# Designing an antibody Fv against a Methanobacterium MoaD family protein

The target, a MoaD family protein from Methanobacterium: MPEIKFLSNLADLTGEKSLTIEYDGEVSGLIDNLDTKFKGKDFKTTIIDDAGNVKDFVKILINGNDIRGTGGLSSPVKDDDEIVIFQTLAGG

The starting Fv, numbered sequentially along each chain: VH: QITLKESGPTLVKPTQTLTLTCTVSGFSVTSYALHWIRQPPGKALEWLGVIFSNDEKQYNAAFMSRLTITKDNSKNQVVLTMNNMDPVDTATYYCARVDDVLGAFDYWGQGTLVTVSS VL: DIQMTQSPSSLSASVGDRVTITCKASQDIYYLLAWYQQKPGKAPKLLIYDSDKLHTGVPDRFSGSGYGTDFTFTISSLQPEDIATYFCQQGMSSLGTFGQGTKLEIK

The two are predicted to dock like this:
Amino acid sequence: MPEIKFLSNLADLTGEKSLTIEYDGEVSGLIDNLDTKFKGKDFKTTIIDDAGNVKDFVKILINGNDIRGTGGLSSPVKDDDEIVIFQTLAGG
Amino acid sequence: QITLKESGPTLVKPTQTLTLTCTVSGFSVTSYALHWIRQPPGKALEWLGVIFSNDEKQYNAAFMSRLTITKDNSKNQVVLTMNNMDPVDTATYYCARVDDVLGAFDYWGQGTLVTVSS
Amino acid sequence: DIQMTQSPSSLSASVGDRVTITCKASQDIYYLLAWYQQKPGKAPKLLIYDSDKLHTGVPDRFSGSGYGTDFTFTISSLQPEDIATYFCQQGMSSLGTFGQGTKLEIK
């Protein structure tokens, strides 16, 4: 199962530093599953903008690689992946 | 043309309050967070705090008891207020912007040297 | 608190030399490290972001590398105009933690 780590403000938002989840698919579907898991915490709207893109100051890394270099929200999530989600030094 | 410019007094007496204004052009303070950073002569940069586009603020814990950052959206300005100045607060004060894509300070003001002495 | 330790604190080199400066983070910051150049009396200028990406208009003799806690900044062939102090900075949090700087002089 992929492991998802939340850093800084996202750990506070979710109440979790890390979790594992049963999932096979793309990052977009993973975010939807996580938003359902964190129902009422605005998880998806915190990291995805109104146009449906990952916000510029949000990083999603799969095994240390930014998904913007691997297909964005269409990047594949594999069974033993480590996914790290966080907000950088914010300009917003 | 993006510019930031710090303005305010260059000489302050101990115990007085420092007020510096960062005047911004080429972007809006309603769209970008503005940071304050200082540099004592010959020393490292010290991050002081940030005001976000939505008026939320964060301060360096070492300064938060005497530091206030506010903004005036109509004038496109951010204001630093620092109480109870001491000679050790002598520094060049910068305002700076972060570009969210870069995750780094892409534009800085020229800085203003503030001397705190009797 | 993320602490940034930069070394060396100063160095002298000749024009044409390869110069290397390092930064170490007190915890994993992945690739989120920037490098700045500061000339005397001037504001810092961004050179490198995300560990190894050149900011627009920066000459390609400047480079960076590293991931996790250990990061390296390199000038491949030192030029006279490269006399400055160089700083690293972690980009993971709004705290904006900077390295203490490396003063670079020409022999």

Every structure and binding effect described here was computed, not measured.

1. Light S51A was predicted to come out level with the starting design, which remained the current lead. Neither serine nor alanine at this CDR-L2 position made steady contact with the target, so the hydroxyl apparently mattered little.

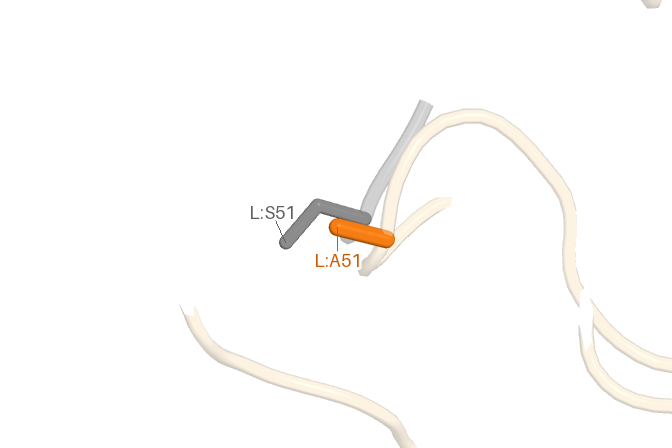
Light S51A, with the old side chain gray and the new orange; target residues, blue in close-ups, are too distant to appear here. These views use one predicted model apiece and draw its polar contacts as dashes; only those that persist from model to model count as bonds in the text.

2. With light M92Y/S94L, the modelled complex seemed more loosely bound. In CDR-L3, light Met92 had rested on target Leu7 and light Ser94 had grazed target Leu89. The variant could not be placed reliably, so its contacts offered no explanation.

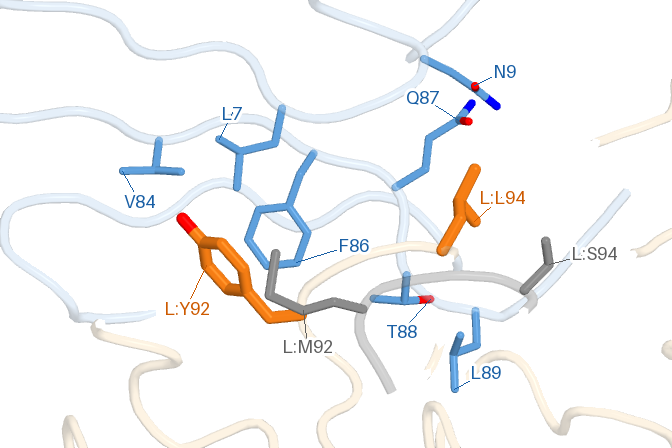
Light M92Y/S94L near target Leu7, Phe86 and Leu89.

3. One would have expected heavy A33G with light Y31L/L32V to bind far more tightly, and this became the current lead. Heavy Gly33 formed a backbone hydrogen bond with target Gly91, perhaps because losing the methyl let the target's C-terminal tail approach. Light Leu31 stayed on target Leu61 but gave up the tyrosine's hydrogen bond to target Asp66. Light Val32 touched target Thr88 as well as Phe86, and light Asp50 gained a salt bridge to target Lys59. No single edit could claim the gain.

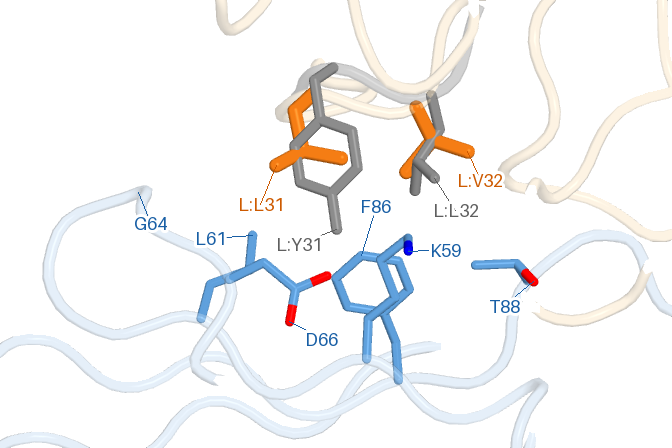
Light Y31L/L32V with target Lys59, Leu61, Asp66, Phe86 and Thr88.

4. Light D50S/G96M was predicted to fall behind the current lead. Light Ser50 escaped the like charge of target Asp66 but forfeited the salt bridge to target Lys59. Light Met96 reached target Leu89 and Ala90 while heavy Val98 and Asp100 lost contacts there, suggesting competition for space.

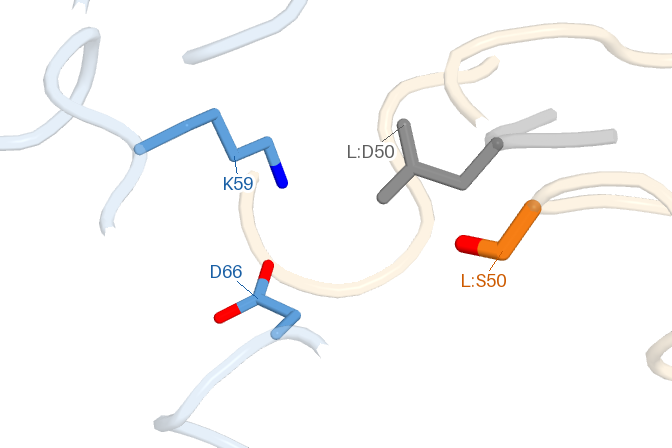
Light D50S with target Lys59 and Asp66.

5. With heavy D100E/light G96A, the modelled complex seemed tighter, and both edits were kept. Heavy Glu100 in CDR-H3 still lay against target Asp56, Phe57 and Ala90, but lost a hydrogen bond to target Gly92 and brought its charge near that aspartate. Light residue 96 only brushed target Leu89, before and after. The contacts did not explain the gain.

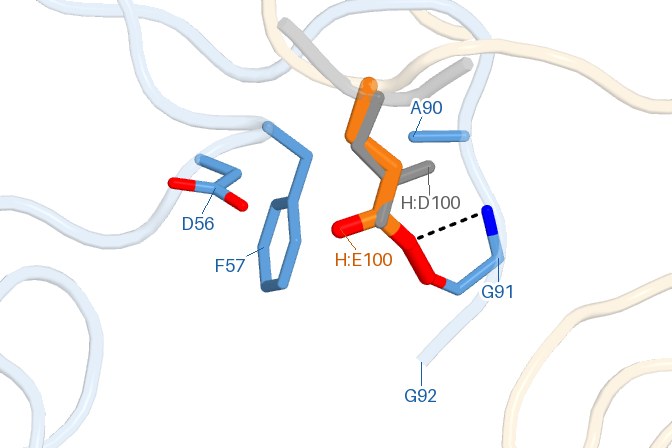
Heavy D100E with target Asp56, Phe57, Ala90, Gly91 and Gly92.

6. Heavy V101I was expected to bind more tightly, and it became the current lead. Like valine, isoleucine leaned on target Asp56 and hydrogen-bonded through its backbone to target Lys59. Heavy Ser53 gained a backbone-to-backbone bond with target Gly92, so the extra carbon may have helped indirectly.

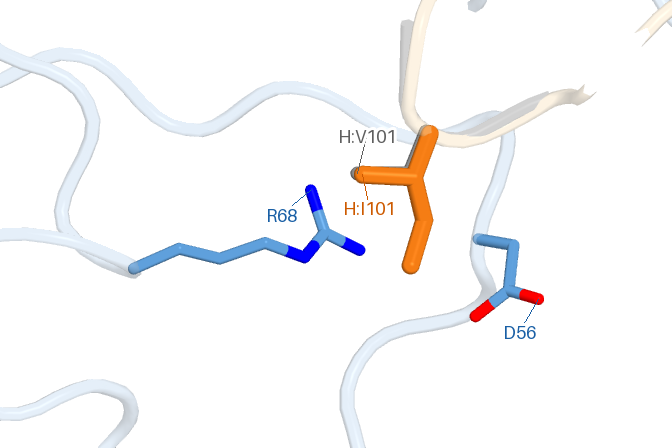
Heavy V101I with target Asp56 and Arg68.

7. Heavy Y32H with light K53I/S94L was predicted to come out far behind. Neither heavy His32 nor light Ile53 held the target, and light Leu94 only skimmed target Asn9 and the tail. The likelier damage was to the grip on that tail: heavy Gly33 and Ser53 lost their backbone pairing, and heavy Phe52 left target Gly91.

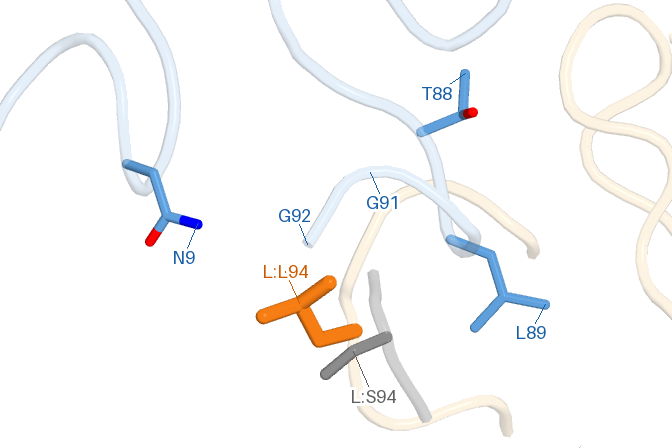
Light S94L with target Asn9, Thr88, Leu89, Gly91 and Gly92.

8. With light M92Y alone, the modelled complex seemed looser. The ring covered target Leu7 and Phe86, where methionine had by then held only the latter. However, heavy Ser53 lost its backbone pairing with target Gly92, which may have outweighed the added packing.

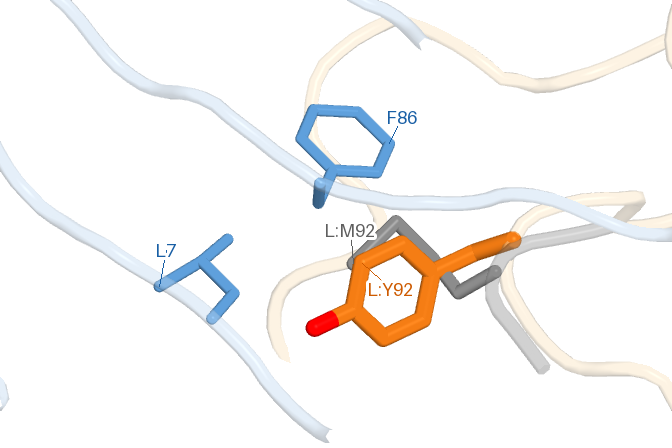
Light M92Y with target Leu7 and Phe86.

9. One would have expected heavy F52W/D106L to bind far more weakly. Heavy residue 106 made no steady contact in either form. Heavy Trp52 in CDR-H2 covered target Ala90 to Gly92 as phenylalanine had, but heavy Gly33 and Ser53 lost their hydrogen bonds to the tail, possibly because the larger ring displaced it.

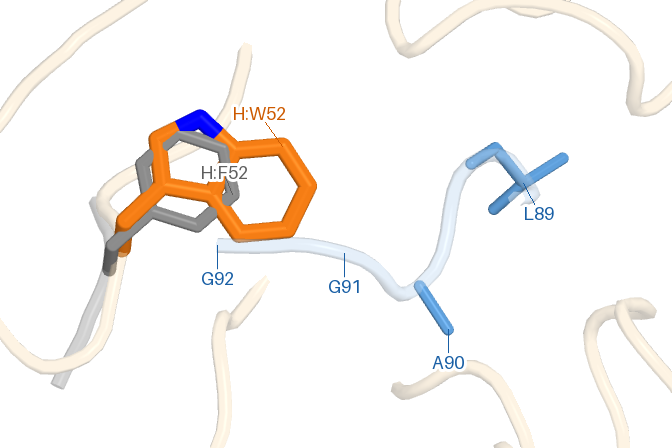
Heavy F52W with target Leu89 to Gly92, the old binder laid onto the new pose.

10. Heavy H35W/light V32Y was predicted to trail far behind. Heavy Trp35 pressed on target Leu89, which histidine had only grazed, and light Tyr32 traded target Thr88 for Lys59, Leu61 and a hydrogen bond to Asp66. The added bulk seemed to disrupt polar contacts: the light Asp50 salt bridge disappeared, as did the backbone pairing of light Gly91 and heavy Ser53 with the tail.

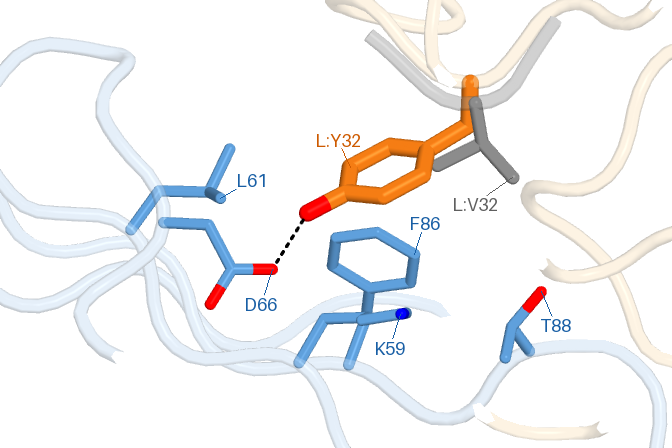
Light V32Y with target Lys59, Leu61, Asp66, Phe86 and Thr88.

11. With heavy E100N/light S94K, the modelled complex seemed much looser. Heavy Asn100 removed the like charge beside target Asp56 but lost target Phe57 and glutamate's hydrogen bonds to the terminal glycines. Heavy Gly33 and Ser53 also lost their backbone pairing. A new bond from light Lys94 to target Gly91 evidently did not compensate.

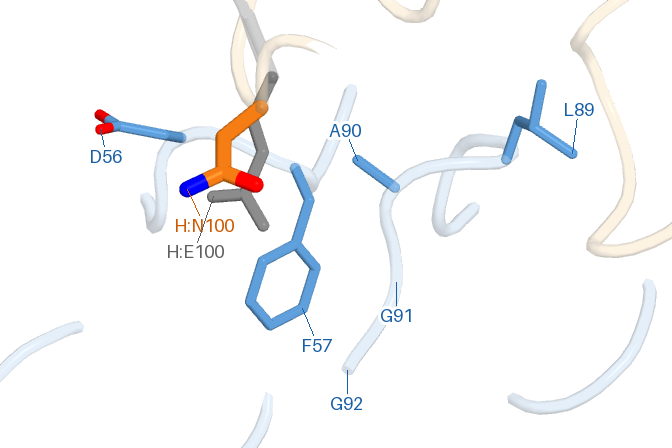
Heavy E100N with target Asp56, Phe57 and Leu89 to Gly92.

12. Heavy L34V/F52W with light S93G was expected to bind more weakly. Heavy residue 34 stayed out of contact, while light Gly93 gained a backbone bond to target Leu89. Heavy Trp52 lacked phenylalanine's contact with target Gly91, and the same tail hydrogen bonds vanished as in design 9.

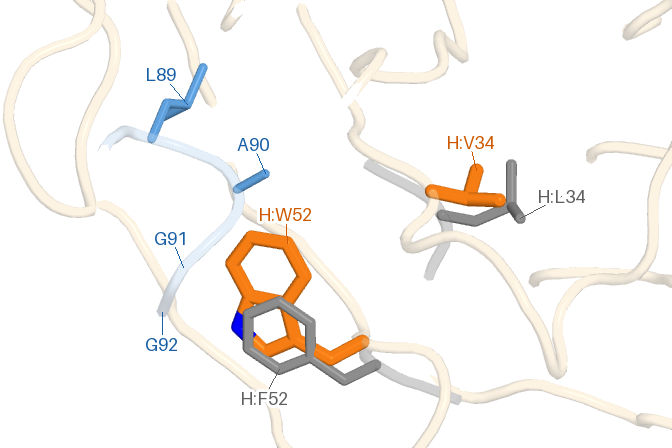
Heavy L34V/F52W with target Leu89 to Gly92.

13. Heavy G103A/light M92Y was predicted to come out ahead and became the current lead. Light Tyr92 covered target Leu7 and Phe86 as in design 8, but this time heavy Ser53 kept its backbone pairing. Heavy Ala103 was the only difference between those designs, so it helped, at least alongside the tyrosine. It merely brushed target Thr88 and Leu89, and may have acted by stiffening CDR-H3.

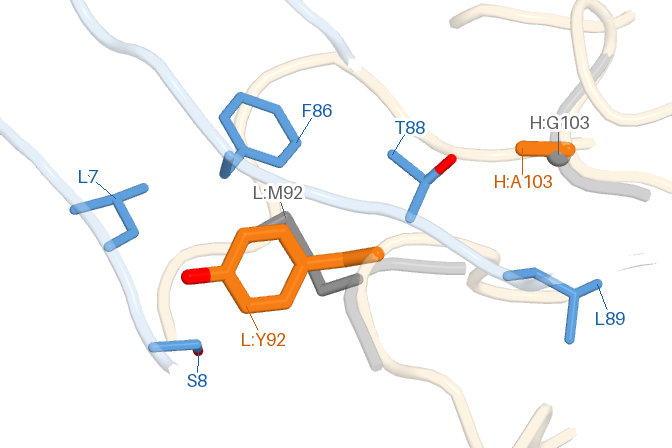
Heavy G103A/light M92Y with target Leu7, Phe86, Thr88 and Leu89.

14. With heavy F52W/light Y30V, the modelled complex seemed looser. Light Tyr30 in CDR-L1 had spanned a hydrophobic patch of target Leu7, Leu61, Val84 and Phe86, whereas the smaller valine reached only the last. Heavy Trp52 again coincided with lost tail hydrogen bonds, so either edit could have been responsible.

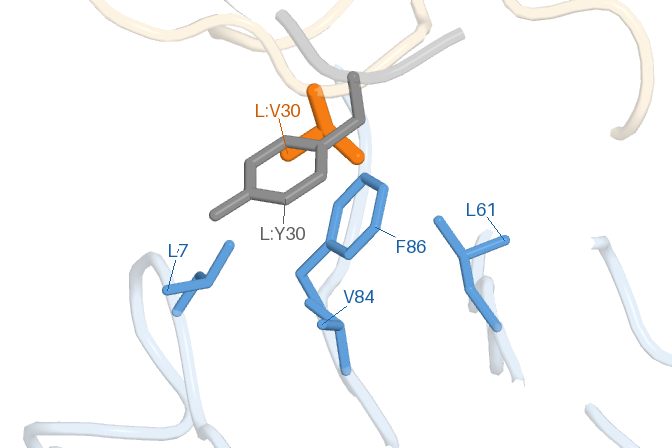
Light Y30V with target Leu7, Leu61, Val84 and Phe86.

15. One would have expected light G91Y/Y92Q to bind far more weakly. Light Tyr91 lost glycine's backbone bond to target Leu89, while light Gln92 kept target Leu7, left Phe86 and gained a backbone bond to target Ser8. The pose shifted and heavy Phe52 and Val98 lost tail contacts, suggesting there was little room for the new ring.

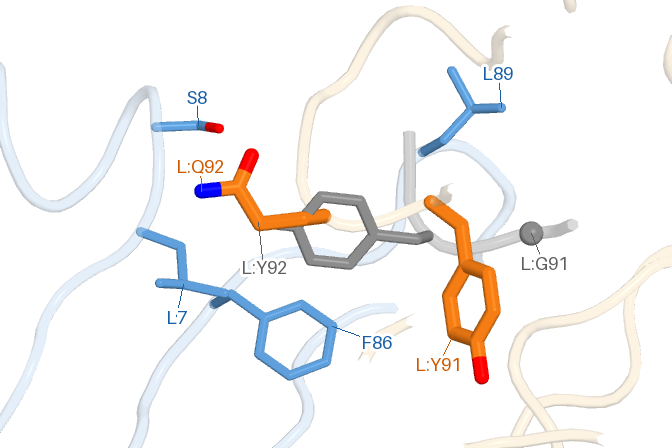
Light G91Y/Y92Q with target Leu7, Ser8, Phe86 and Leu89.

16. Heavy V98L/light S94L was predicted to come out ahead and became the current lead. Both leucines met target Leu89; heavy Leu98 exchanged target Gly91 for Ala90, and light Leu94 also reached target Gly92. Light Tyr92 gained a backbone bond to target Leu89. Together these apparently outweighed losing the heavy Gly33 bond and some heavy Phe52 packing. Light S94L had featured in two losing designs, so any benefit probably depended on context.

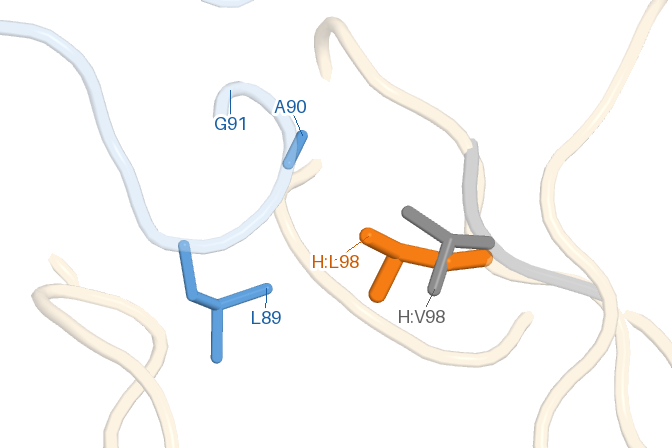
Heavy V98L with target Leu89, Ala90 and Gly91.

17. With heavy F52Y, the modelled complex seemed about as tightly bound, and the current lead stood. Phenylalanine had rested on target Gly92, while tyrosine only grazed the tail, suggesting that this contact mattered little by then.

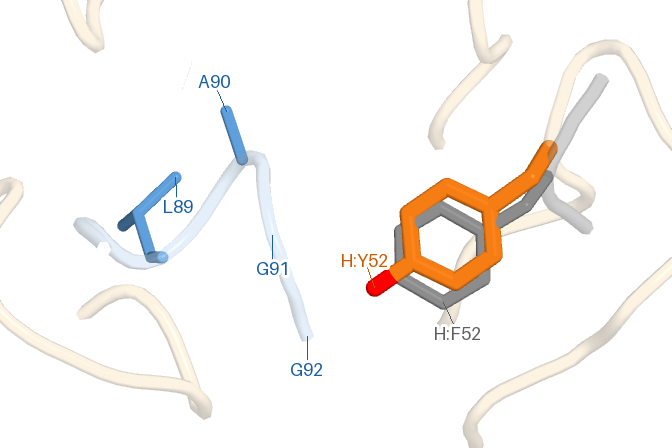
Heavy F52Y with target Leu89 to Gly92.

18. Heavy F52R/E100Q/I101E was expected to bind far more weakly. Heavy Arg52 hydrogen-bonded to the backbone of target Ala90, and heavy Gln100 shed the charge beside target Asp56. Heavy Glu101, although it reached target Arg68, put a carboxylate back near that aspartate in place of isoleucine's packing. Light Leu94 also lost target Gly92. The three edits' effects could not be separated.

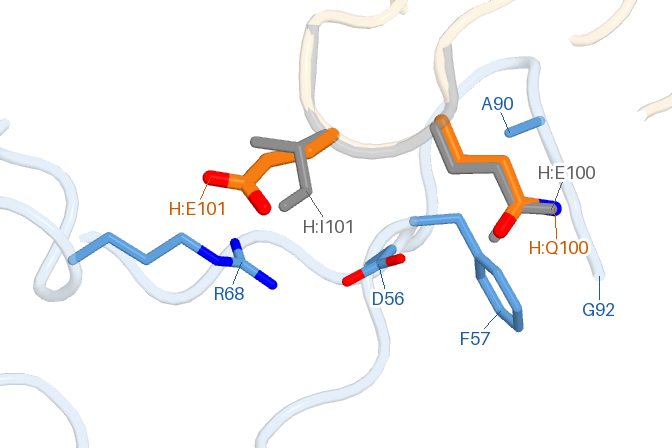
Heavy E100Q/I101E with target Asp56, Phe57, Arg68 and Ala90.

Design 16 was the best overall, and was predicted to bind far more tightly than the start, with a confidently modelled interface. It carried heavy A33G/V98L/D100E/V101I/G103A and light Y31L/L32V/M92Y/S94L/G96A: VH: QITLKESGPTLVKPTQTLTLTCTVSGFSVTSYGLHWIRQPPGKALEWLGVIFSNDEKQYNAAFMSRLTITKDNSKNQVVLTMNNMDPVDTATYYCARLDEILAAFDYWGQGTLVTVSS VL: DIQMTQSPSSLSASVGDRVTITCKASQDIYLVLAWYQQKPGKAPKLLIYDSDKLHTGVPDRFSGSGYGTDFTFTISSLQPEDIATYFCQQGYSLLATFGQGTKLEIK

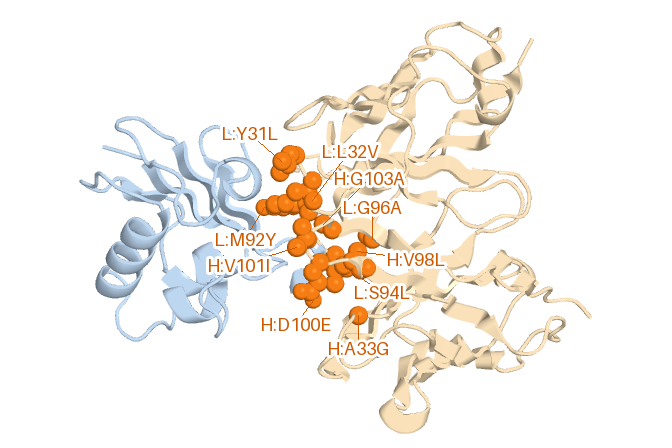
The whole final complex, with the target pale blue, the binder pale orange and side chains that differ from the start as orange spheres.

The predictions favored a binder that held both the target's hydrophobic strand surface and its C-terminal tail. On target Leu7, Leu61, Val84 and Phe86, that meant tyrosines at light 30 and 92, the latter accompanied by heavy Ala103, and aliphatic side chains at light 31 and 32. Nearby, light Asp50 paired with target Lys59, while heavy Glu100 and Ile101 lay against target Asp56, the glutamate tolerated despite its charge.

At the tail, the predictions favored leucines at heavy 98 and light 94 around target Leu89, glycine at light 91 for backbone bonding, and phenylalanine or tyrosine at heavy 52. They disfavored designs with tryptophan at heavy 35 or 52, tyrosine at light 32 or 91, a small residue at light 30, an amide at heavy 100 or an acid at heavy 101, though each was tried only alongside other edits. Added bulk seldom paid when it cost the salt bridge or hydrogen bonds to the tail's backbone.